The starting design is an antibody Fv directed at a Mu-like prophage FluMu N-terminal domain-containing protein from Pseudovibrio. All structures and binding effects here, however believable, are computed rather than measured.

Target: MEKKRYRVLRAGFLHGTYRSEGEEVELFEKQAKVDLPPLGSRLTEMSVKTTKPAAAKSKASSQKAS

Starting design: VH: QVQLVQSGAEVKKPGASVKVSCKASGYTFLYYFIHWVRQAPGQGLEWMGRIFPEEGLIKYAPRLQDRVTMTRDTSTSTVYMELSSLRSEDTAVYYCARVSVKTPWYWGQGTTVTVSS VL: DVVMTQSPLSLPVTLGQPASISCKSSQSLSEEVQLQMLNWFQQRPGQSPRRLIYEASNRDSGVPDRFSGSGSGTDFTLKISRVEAEDVGVYYCMQNIEGPYTFGQGTRLEIK

A model of the two together, with the target as the first chain:
Amino acid sequence: MEKKRYRVLRAGFLHGTYRSEGEEVELFEKQAKVDLPPLGSRLTEMSVKTTKPAAAKSKASSQKAS
Amino acid sequence: QVQLVQSGAEVKKPGASVKVSCKASGYTFLYYFIHWVRQAPGQGLEWMGRIFPEEGLIKYAPRLQDRVTMTRDTSTSTVYMELSSLRSEDTAVYYCARVSVKTPWYWGQGTTVTVSS
Amino acid sequence: DVVMTQSPLSLPVTLGQPASISCKSSQSLSEEVQLQMLNWFQQRPGQSPRRLIYEASNRDSGVPDRFSGSGSGTDFTLKISRVEAEDVGVYYCMQNIEGPYTFGQGTRLEIK
């Protein structure tokens, strides 16, 4: 089970740590779930279509913009 | 590498509107806040607002909220800032920036808007 | 709005000497956990601004260690331990504790 990257959309405490608006955090999916749609709205997942970290890949592209 | 490229300089008359574009590349457009900041000649910086492209989540500076509109086009990775009812005091360089908390900001090159009669 | 007041507004400095810029806010920039929501920006002549310091004292990646930030609450300071020619420009503090984010008036650093 790997951590995923999330963007914080509203400041506040997430699992005992204060997070600012716009902060990038790494969380296990189970930790993030209550703050993701439909349960919440504080986080959004920064998913990109990528290979595993051990394989070279392009990150952070605008191809998800549409 | 992260790059923000803004549209070219504009000359406008009072009462007109201007729409500045900011095209992003080199990162995942949807997942970073874009802020707009302007700077009048010889003056300091003024925050205008910000947008989160995935949801179109927007916050405007209250001083400008009646005249500013921010939009995005996710298919072109572009954000827009439109300022209406222009006045001479709106003459400024307008910047877009990709904002993060714990990593550097990336700025567009700026767009000069001149409002004169 | 939170008003940010910088001093001095003009700062002539001899090369190699230290420089210090003050920023005061009209209200506390501390979050509940003592996180200071204060940033410092540098704008070199003819360039876009660049953030130097976030959360009062953290240098952004690529910022030389001669720049340091300190302070809490309403009183903050940016220090340059030894001014270099490339440090000429205008320095702004900015709060991001509440919208609208607001900047100080700027401090123009010049080599005398």

Numbering runs sequentially along each chain. Heavy-chain F33 and F52 both rest against target L9, while heavy-chain Y31 and Y32 meet target R7 and M46. Heavy-chain V101 covers target S20, G22 and E23, and heavy-chain R50 and K102 form salt bridges with target E21 and E23, respectively. The light-chain CDR-L1 loop reaches target F13 and Y18. Each round is compared with the parent sequence, the best design up to that point.

## Round 1

What do heavy-chain Y31->D + K102->R + light-chain L35->K do?

Prediction: Expected affinity is about unchanged, so the parent sequence stays. Heavy-chain D31 adds hydrogen bonds to target S47, and light-chain K35 trades packing on target Y18 for a salt bridge to E23. Heavy-chain R102 still pairs with target E23 but approaches the positive R19. Gains and costs may cancel.

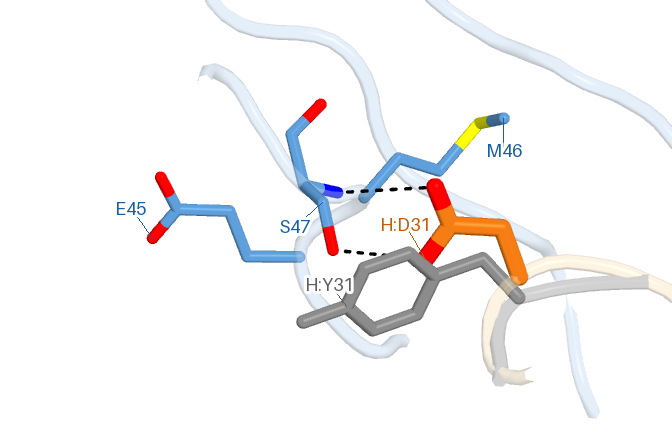
Heavy-chain Y31->D beside target M46 and S47, with the old side chain gray, the new one orange and target residues blue. Throughout, dashed lines are the polar contacts of just the one model drawn; a bond that most other predictions lack is treated as absent in the text.

## Round 2

How do heavy-chain T28->K + S100->H + V101->Q fare?

Prediction: The variant is a far poorer predicted binder, with no reliable pose. Of the replaced residues, only V101 has substantial target contact, making its loss a plausible but unproven cause.

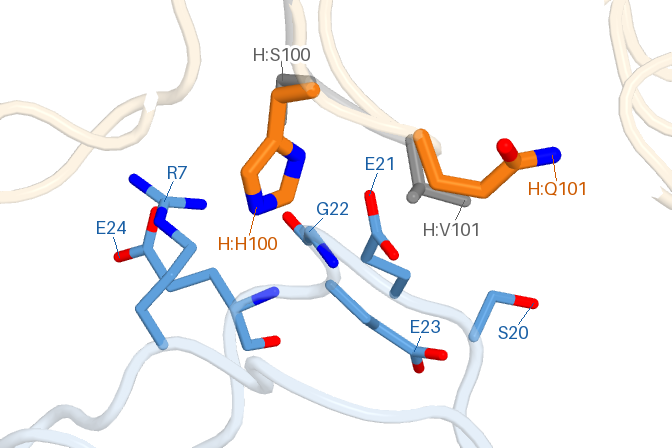
Heavy-chain S100->H + V101->Q with target R7 and S20 through E24.

## Round 3

What follows from the charge reversal heavy-chain E54->K?

Prediction: It is expected to enhance affinity and is carried forward. Lysine keeps the hydrogen bond to target T44 and adds one to the E45 backbone, probably helped by its length and its ability to donate hydrogen bonds. As the pose shifts, heavy-chain E55 also bonds to target T44.

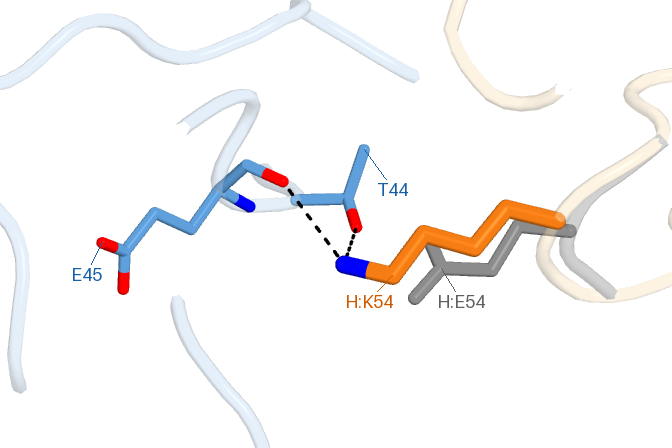
Heavy-chain E54->K beside target T44 and E45.

## Round 4

What about heavy-chain Y31->L + K102->I + light-chain Y101->D?

Prediction: The predicted effect is strongly negative, and the antibody cannot be placed with confidence. Isoleucine cannot keep the salt bridge to target E23, leucine lacks tyrosine's hydroxyl, and aspartate could repel target E21. Any of these may contribute.

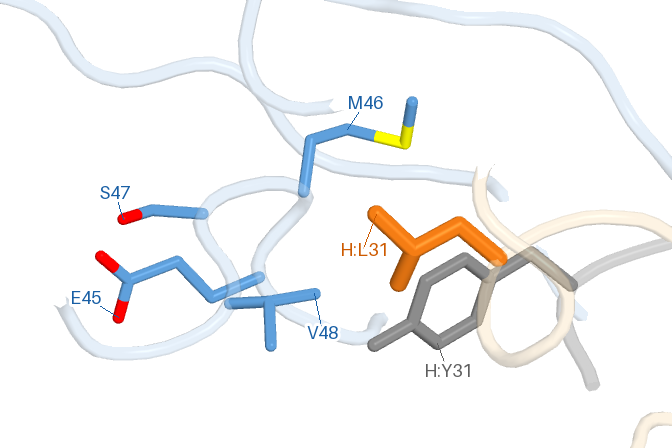
Heavy-chain Y31->L with target E45 through V48.

## Round 5

How does the design respond to heavy-chain Y31->I + R50->V + light-chain E32->M?

Prediction: These mutations are expected to reduce affinity sharply, and no dependable complex emerges. Losing the salt bridge from heavy-chain R50 to target E21 is one possible reason, though the other replaced residues also touch the target.

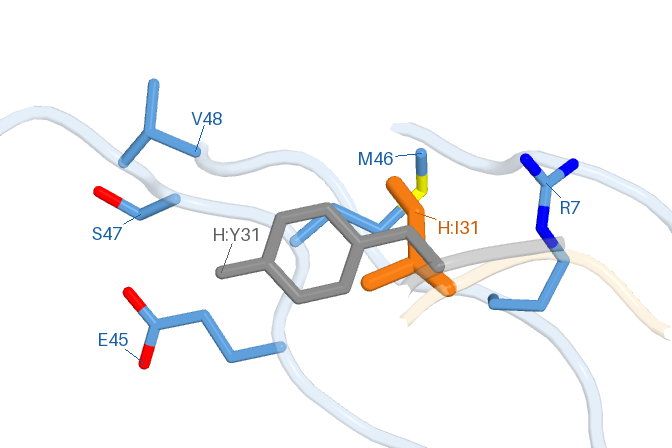
Heavy-chain Y31->I with target R7, M46 and S47.

## Round 6

What comes of heavy-chain Y31->K + F33->D + light-chain Y101->W?

Prediction: A much poorer predicted binder results, its placement uncertain. Aspartate puts a negative charge where a ring lies against target L9, E21 and G22, while lysine may bring a positive one toward target R7. Their effects cannot be separated here.

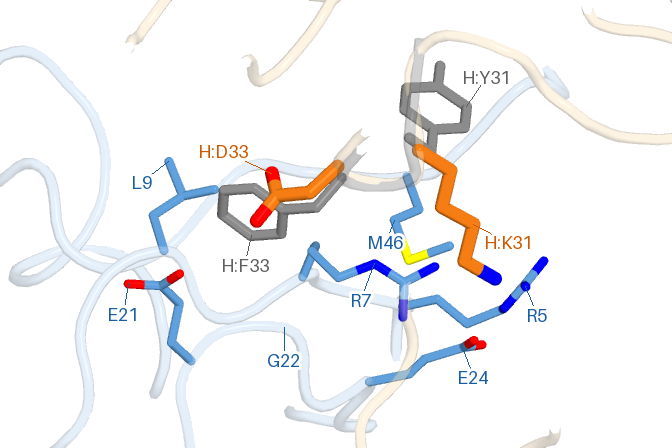
Heavy-chain Y31->K + F33->D with target R7, L9, E21 and G22.

## Round 7

What does heavy-chain F33->N do alone?

Prediction: It is expected to reduce affinity greatly, again leaving no trustworthy pose. Even an uncharged replacement fails, suggesting that this site needs phenylalanine's broad nonpolar face against target L9, E21 and G22.

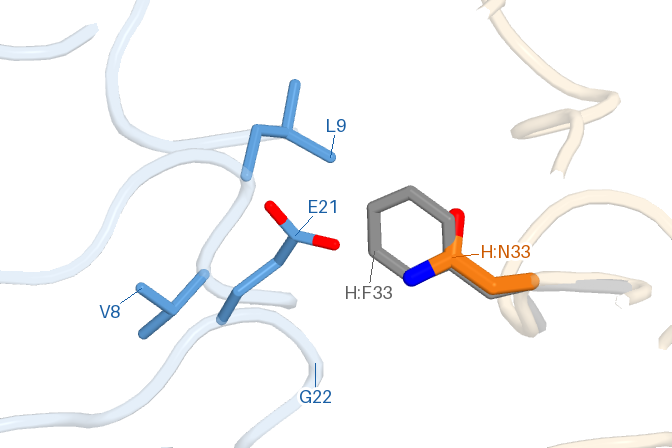
Heavy-chain F33->N with target L9, E21 and G22.

## Round 8

How does heavy-chain V101->T compare?

Prediction: The predicted effect is negative. Threonine, similar in shape to valine, hydrogen-bonds to the backbone of target E21 and E23 but loses the packing across S20, G22 and E23. The new bonds may not repay that loss and the cost of stripping water from a hydroxyl.

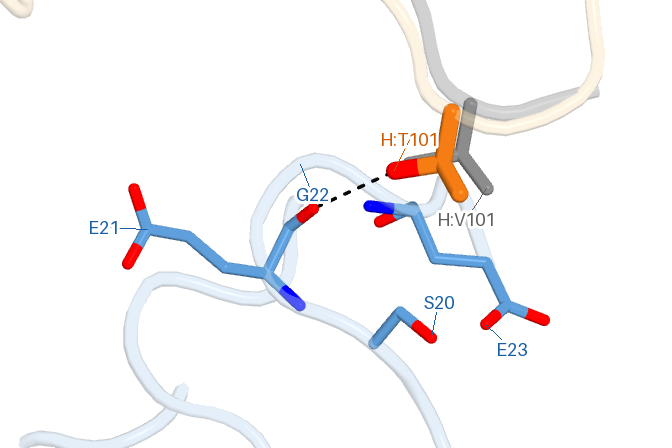
Heavy-chain V101->T beside target S20 through E23.

## Round 9

What happens when heavy-chain F52->Y adds a hydroxyl?

Prediction: This gives a poorer predicted binder. The ring stays against target R7 and T44 but leaves L9, and heavy-chain F33 loses contact with target E21. A polar tip probably suits the leucine's surroundings less well.

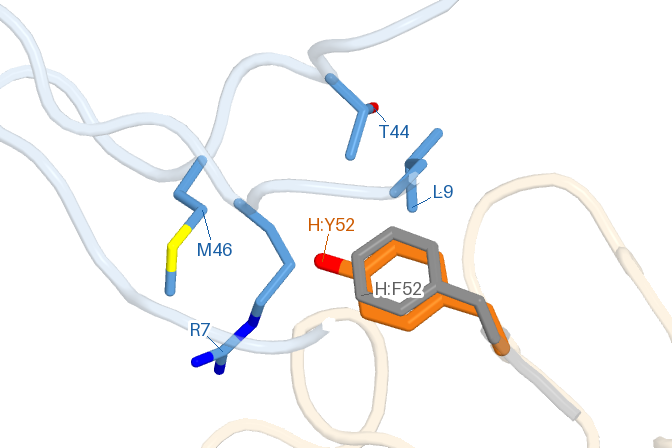
Heavy-chain F52->Y among target R7, L9 and T44.

## Round 10

What is the effect of the larger side chain in heavy-chain V101->Y?

Prediction: It is expected to reduce affinity. Tyrosine hydrogen-bonds to target S20 and still touches S20 and E23, but loses G22 as the pose shifts. Threonine also loses this contact, so a compact nonpolar group seems to fit best over the glycine.

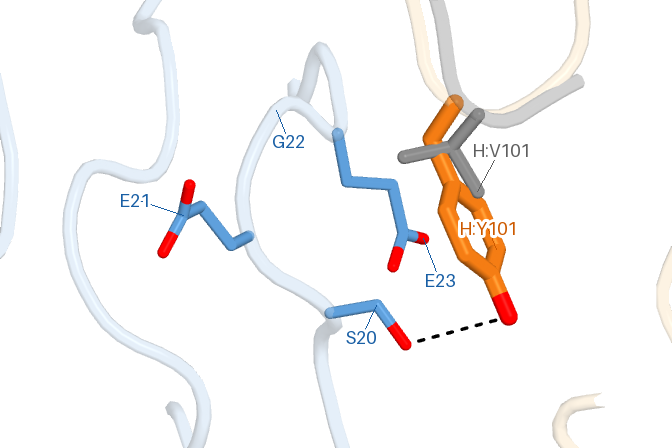
Heavy-chain V101->Y beside target S20 through E23.

## Round 11

Where do heavy-chain R50->K + F52->Q + K54->H lead?

Prediction: The predicted effect is severely negative, with no convincing pose. The mutations alter the partners of target E21, L9 and T44 at once, so none can be singled out.

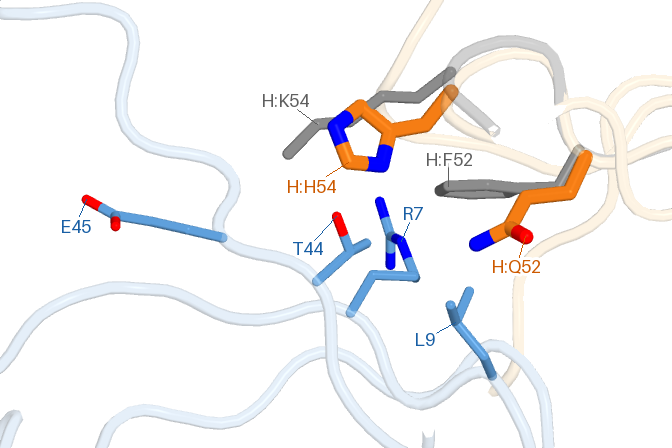
Heavy-chain F52->Q + K54->H with target R7, L9, T44 and E45.

## Round 12

What does heavy-chain Y31->D do by itself?

Prediction: The variant is a better predicted binder and becomes the parent sequence. Aspartate preserves the contacts with target R7, M46 and the S47 backbone, and adds packing and a further hydrogen bond at S47. A short hydrogen-bond acceptor appears to suit this serine. In round 1, the accompanying mutations or the different parent may mask the benefit.

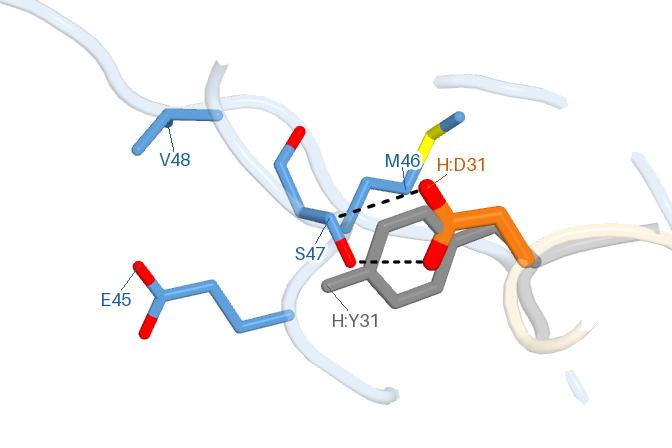
Heavy-chain Y31->D beside target E45 through V48.

## Round 13

How do heavy-chain Y32->Q + light-chain L35->W + M37->I fare?

Prediction: Together they are expected to reduce affinity. Heavy-chain Q32 swaps packing on target R7 for a hydrogen bond. Light-chain W35 still meets target Y18, while light-chain I37 makes no lasting contact. The pose shifts, separating light-chain E31 from target Y18 and light-chain E32 from target F13, and these losses may outweigh the gains.

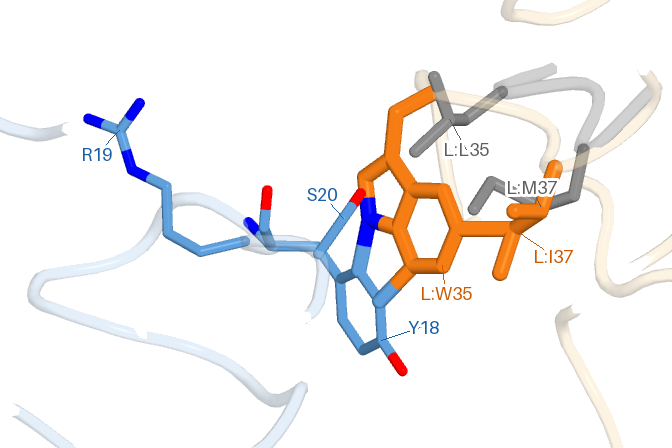
Light-chain L35->W + M37->I near target Y18, R19 and S20.

## Round 14

What follows from heavy-chain E55->L + light-chain Q36->K + M37->T?

Prediction: The predicted effect is positive, and all three are carried forward. Unlike the glutamine it replaces, light-chain K36 engages the target, lying against Y18, bonding to its backbone and forming a salt bridge with E23, despite the nearby R19. In the shifted pose, light-chain E32 also bonds to the target Y18 backbone, while light-chain E31 lets go of that residue.

Heavy-chain L55 gives up the bond to target T44, and light-chain T37 only grazes target Y18. The lysine is a plausible contributor, but no variant isolates it.

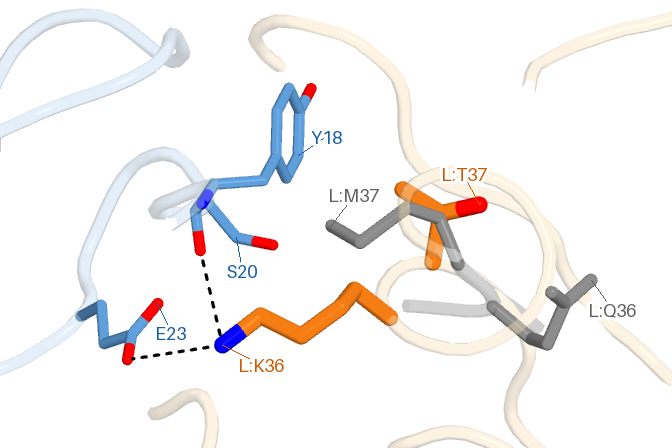
Light-chain Q36->K + M37->T near target Y18, S20 and E23.

## Round 15

What does a ring change in light-chain T37->Y?

Prediction: The design becomes a poorer predicted binder. Tyrosine settles against target Y18, but the pose moves, and light-chain E32 and K36 lose their bonds to that residue's backbone. The added bulk may displace more valuable contacts.

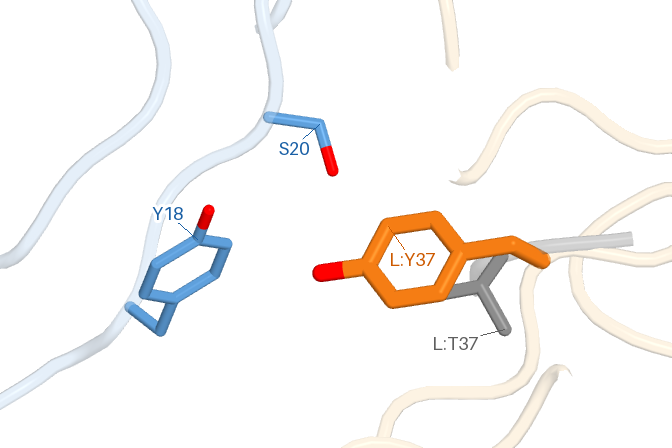
Light-chain T37->Y near target Y18 and S20.

## Round 16

How does heavy-chain K54->Y compare?

Prediction: Reduced affinity is expected. Tyrosine merely brushes target T44, and the hydrogen bonds to T44 and the E45 backbone disappear. A rigid ring probably cannot follow lysine's flexible reach.

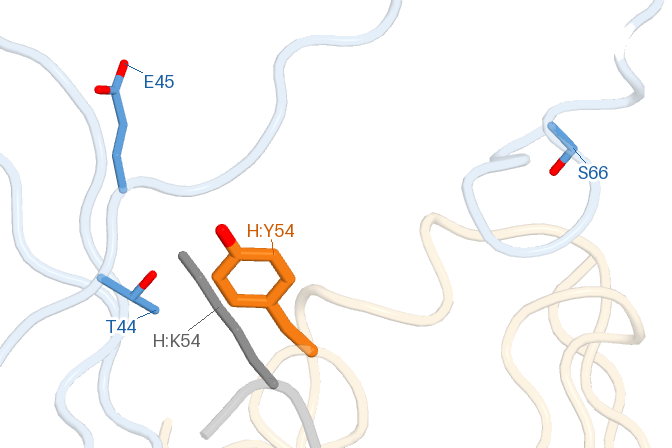
Heavy-chain K54->Y with target T44, E45 and S66.

## Round 17

What comes of heavy-chain D31->I + L55->G + light-chain G99->S?

Prediction: Their predicted effect is negative. Heavy-chain I31 keeps target R7 and M46 but loses S47, and heavy-chain K54 loses its bond to target E45. Neither the new glycine nor the serine holds a target contact. The missing hydrogen bonds could explain the decline, as could altered loop flexibility.

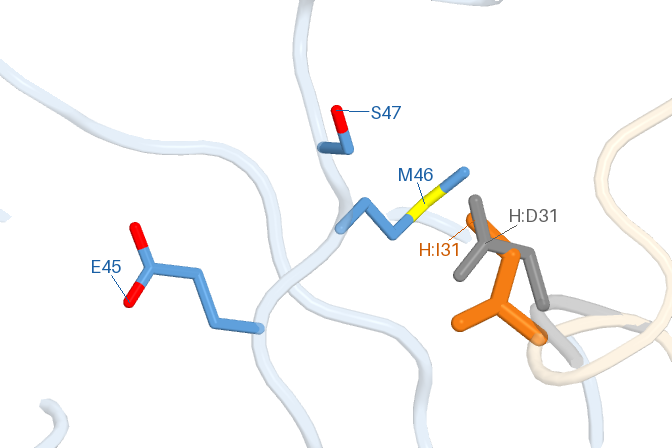
Heavy-chain D31->I beside target E45, M46 and S47.

## The resulting design

The best design is that of round 14, a far better predicted binder than the start, with a confidently modelled interface. It carries heavy-chain Y31->D + E54->K + E55->L and light-chain Q36->K + M37->T.

Final design: VH: QVQLVQSGAEVKKPGASVKVSCKASGYTFLDYFIHWVRQAPGQGLEWMGRIFPKLGLIKYAPRLQDRVTMTRDTSTSTVYMELSSLRSEDTAVYYCARVSVKTPWYWGQGTTVTVSS VL: DVVMTQSPLSLPVTLGQPASISCKSSQSLSEEVQLKTLNWFQQRPGQSPRRLIYEASNRDSGVPDRFSGSGSGTDFTLKISRVEAEDVGVYYCMQNIEGPYTFGQGTRLEIK

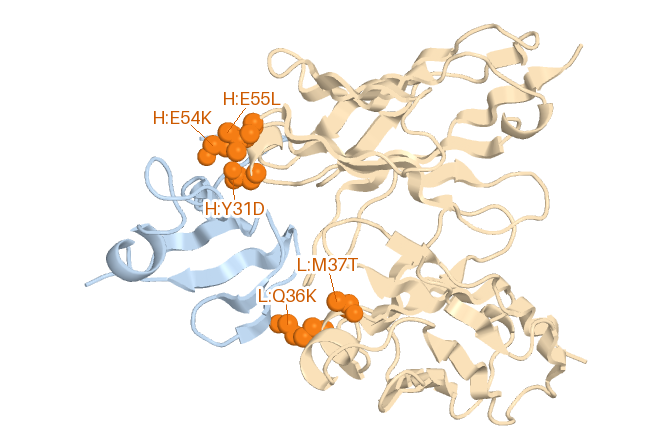
The whole final complex, with the target pale blue, the binder pale orange and side chains that differ from the start as orange spheres.

## What does this target want from a binder?

The predictions favor a nonpolar core: phenylalanines at heavy-chain 33 and 52 against target L9, and valine at heavy-chain 101 over target G22. Beside it, they favor aspartate at heavy-chain 31 for target S47 and lysine at heavy-chain 54 for target T44 and E45.

The favored design also offers positive partners to the target's acids, with heavy-chain R50 at target E21, and heavy-chain K102 and light-chain K36 at target E23. Support for these comes only from combined mutations.

The predictions argue against polar replacements in the core and against tyrosine at heavy-chain 54 or light-chain 37. A new hydrogen bond or a bigger ring tends to lower predicted affinity here when it displaces well-fitting contacts.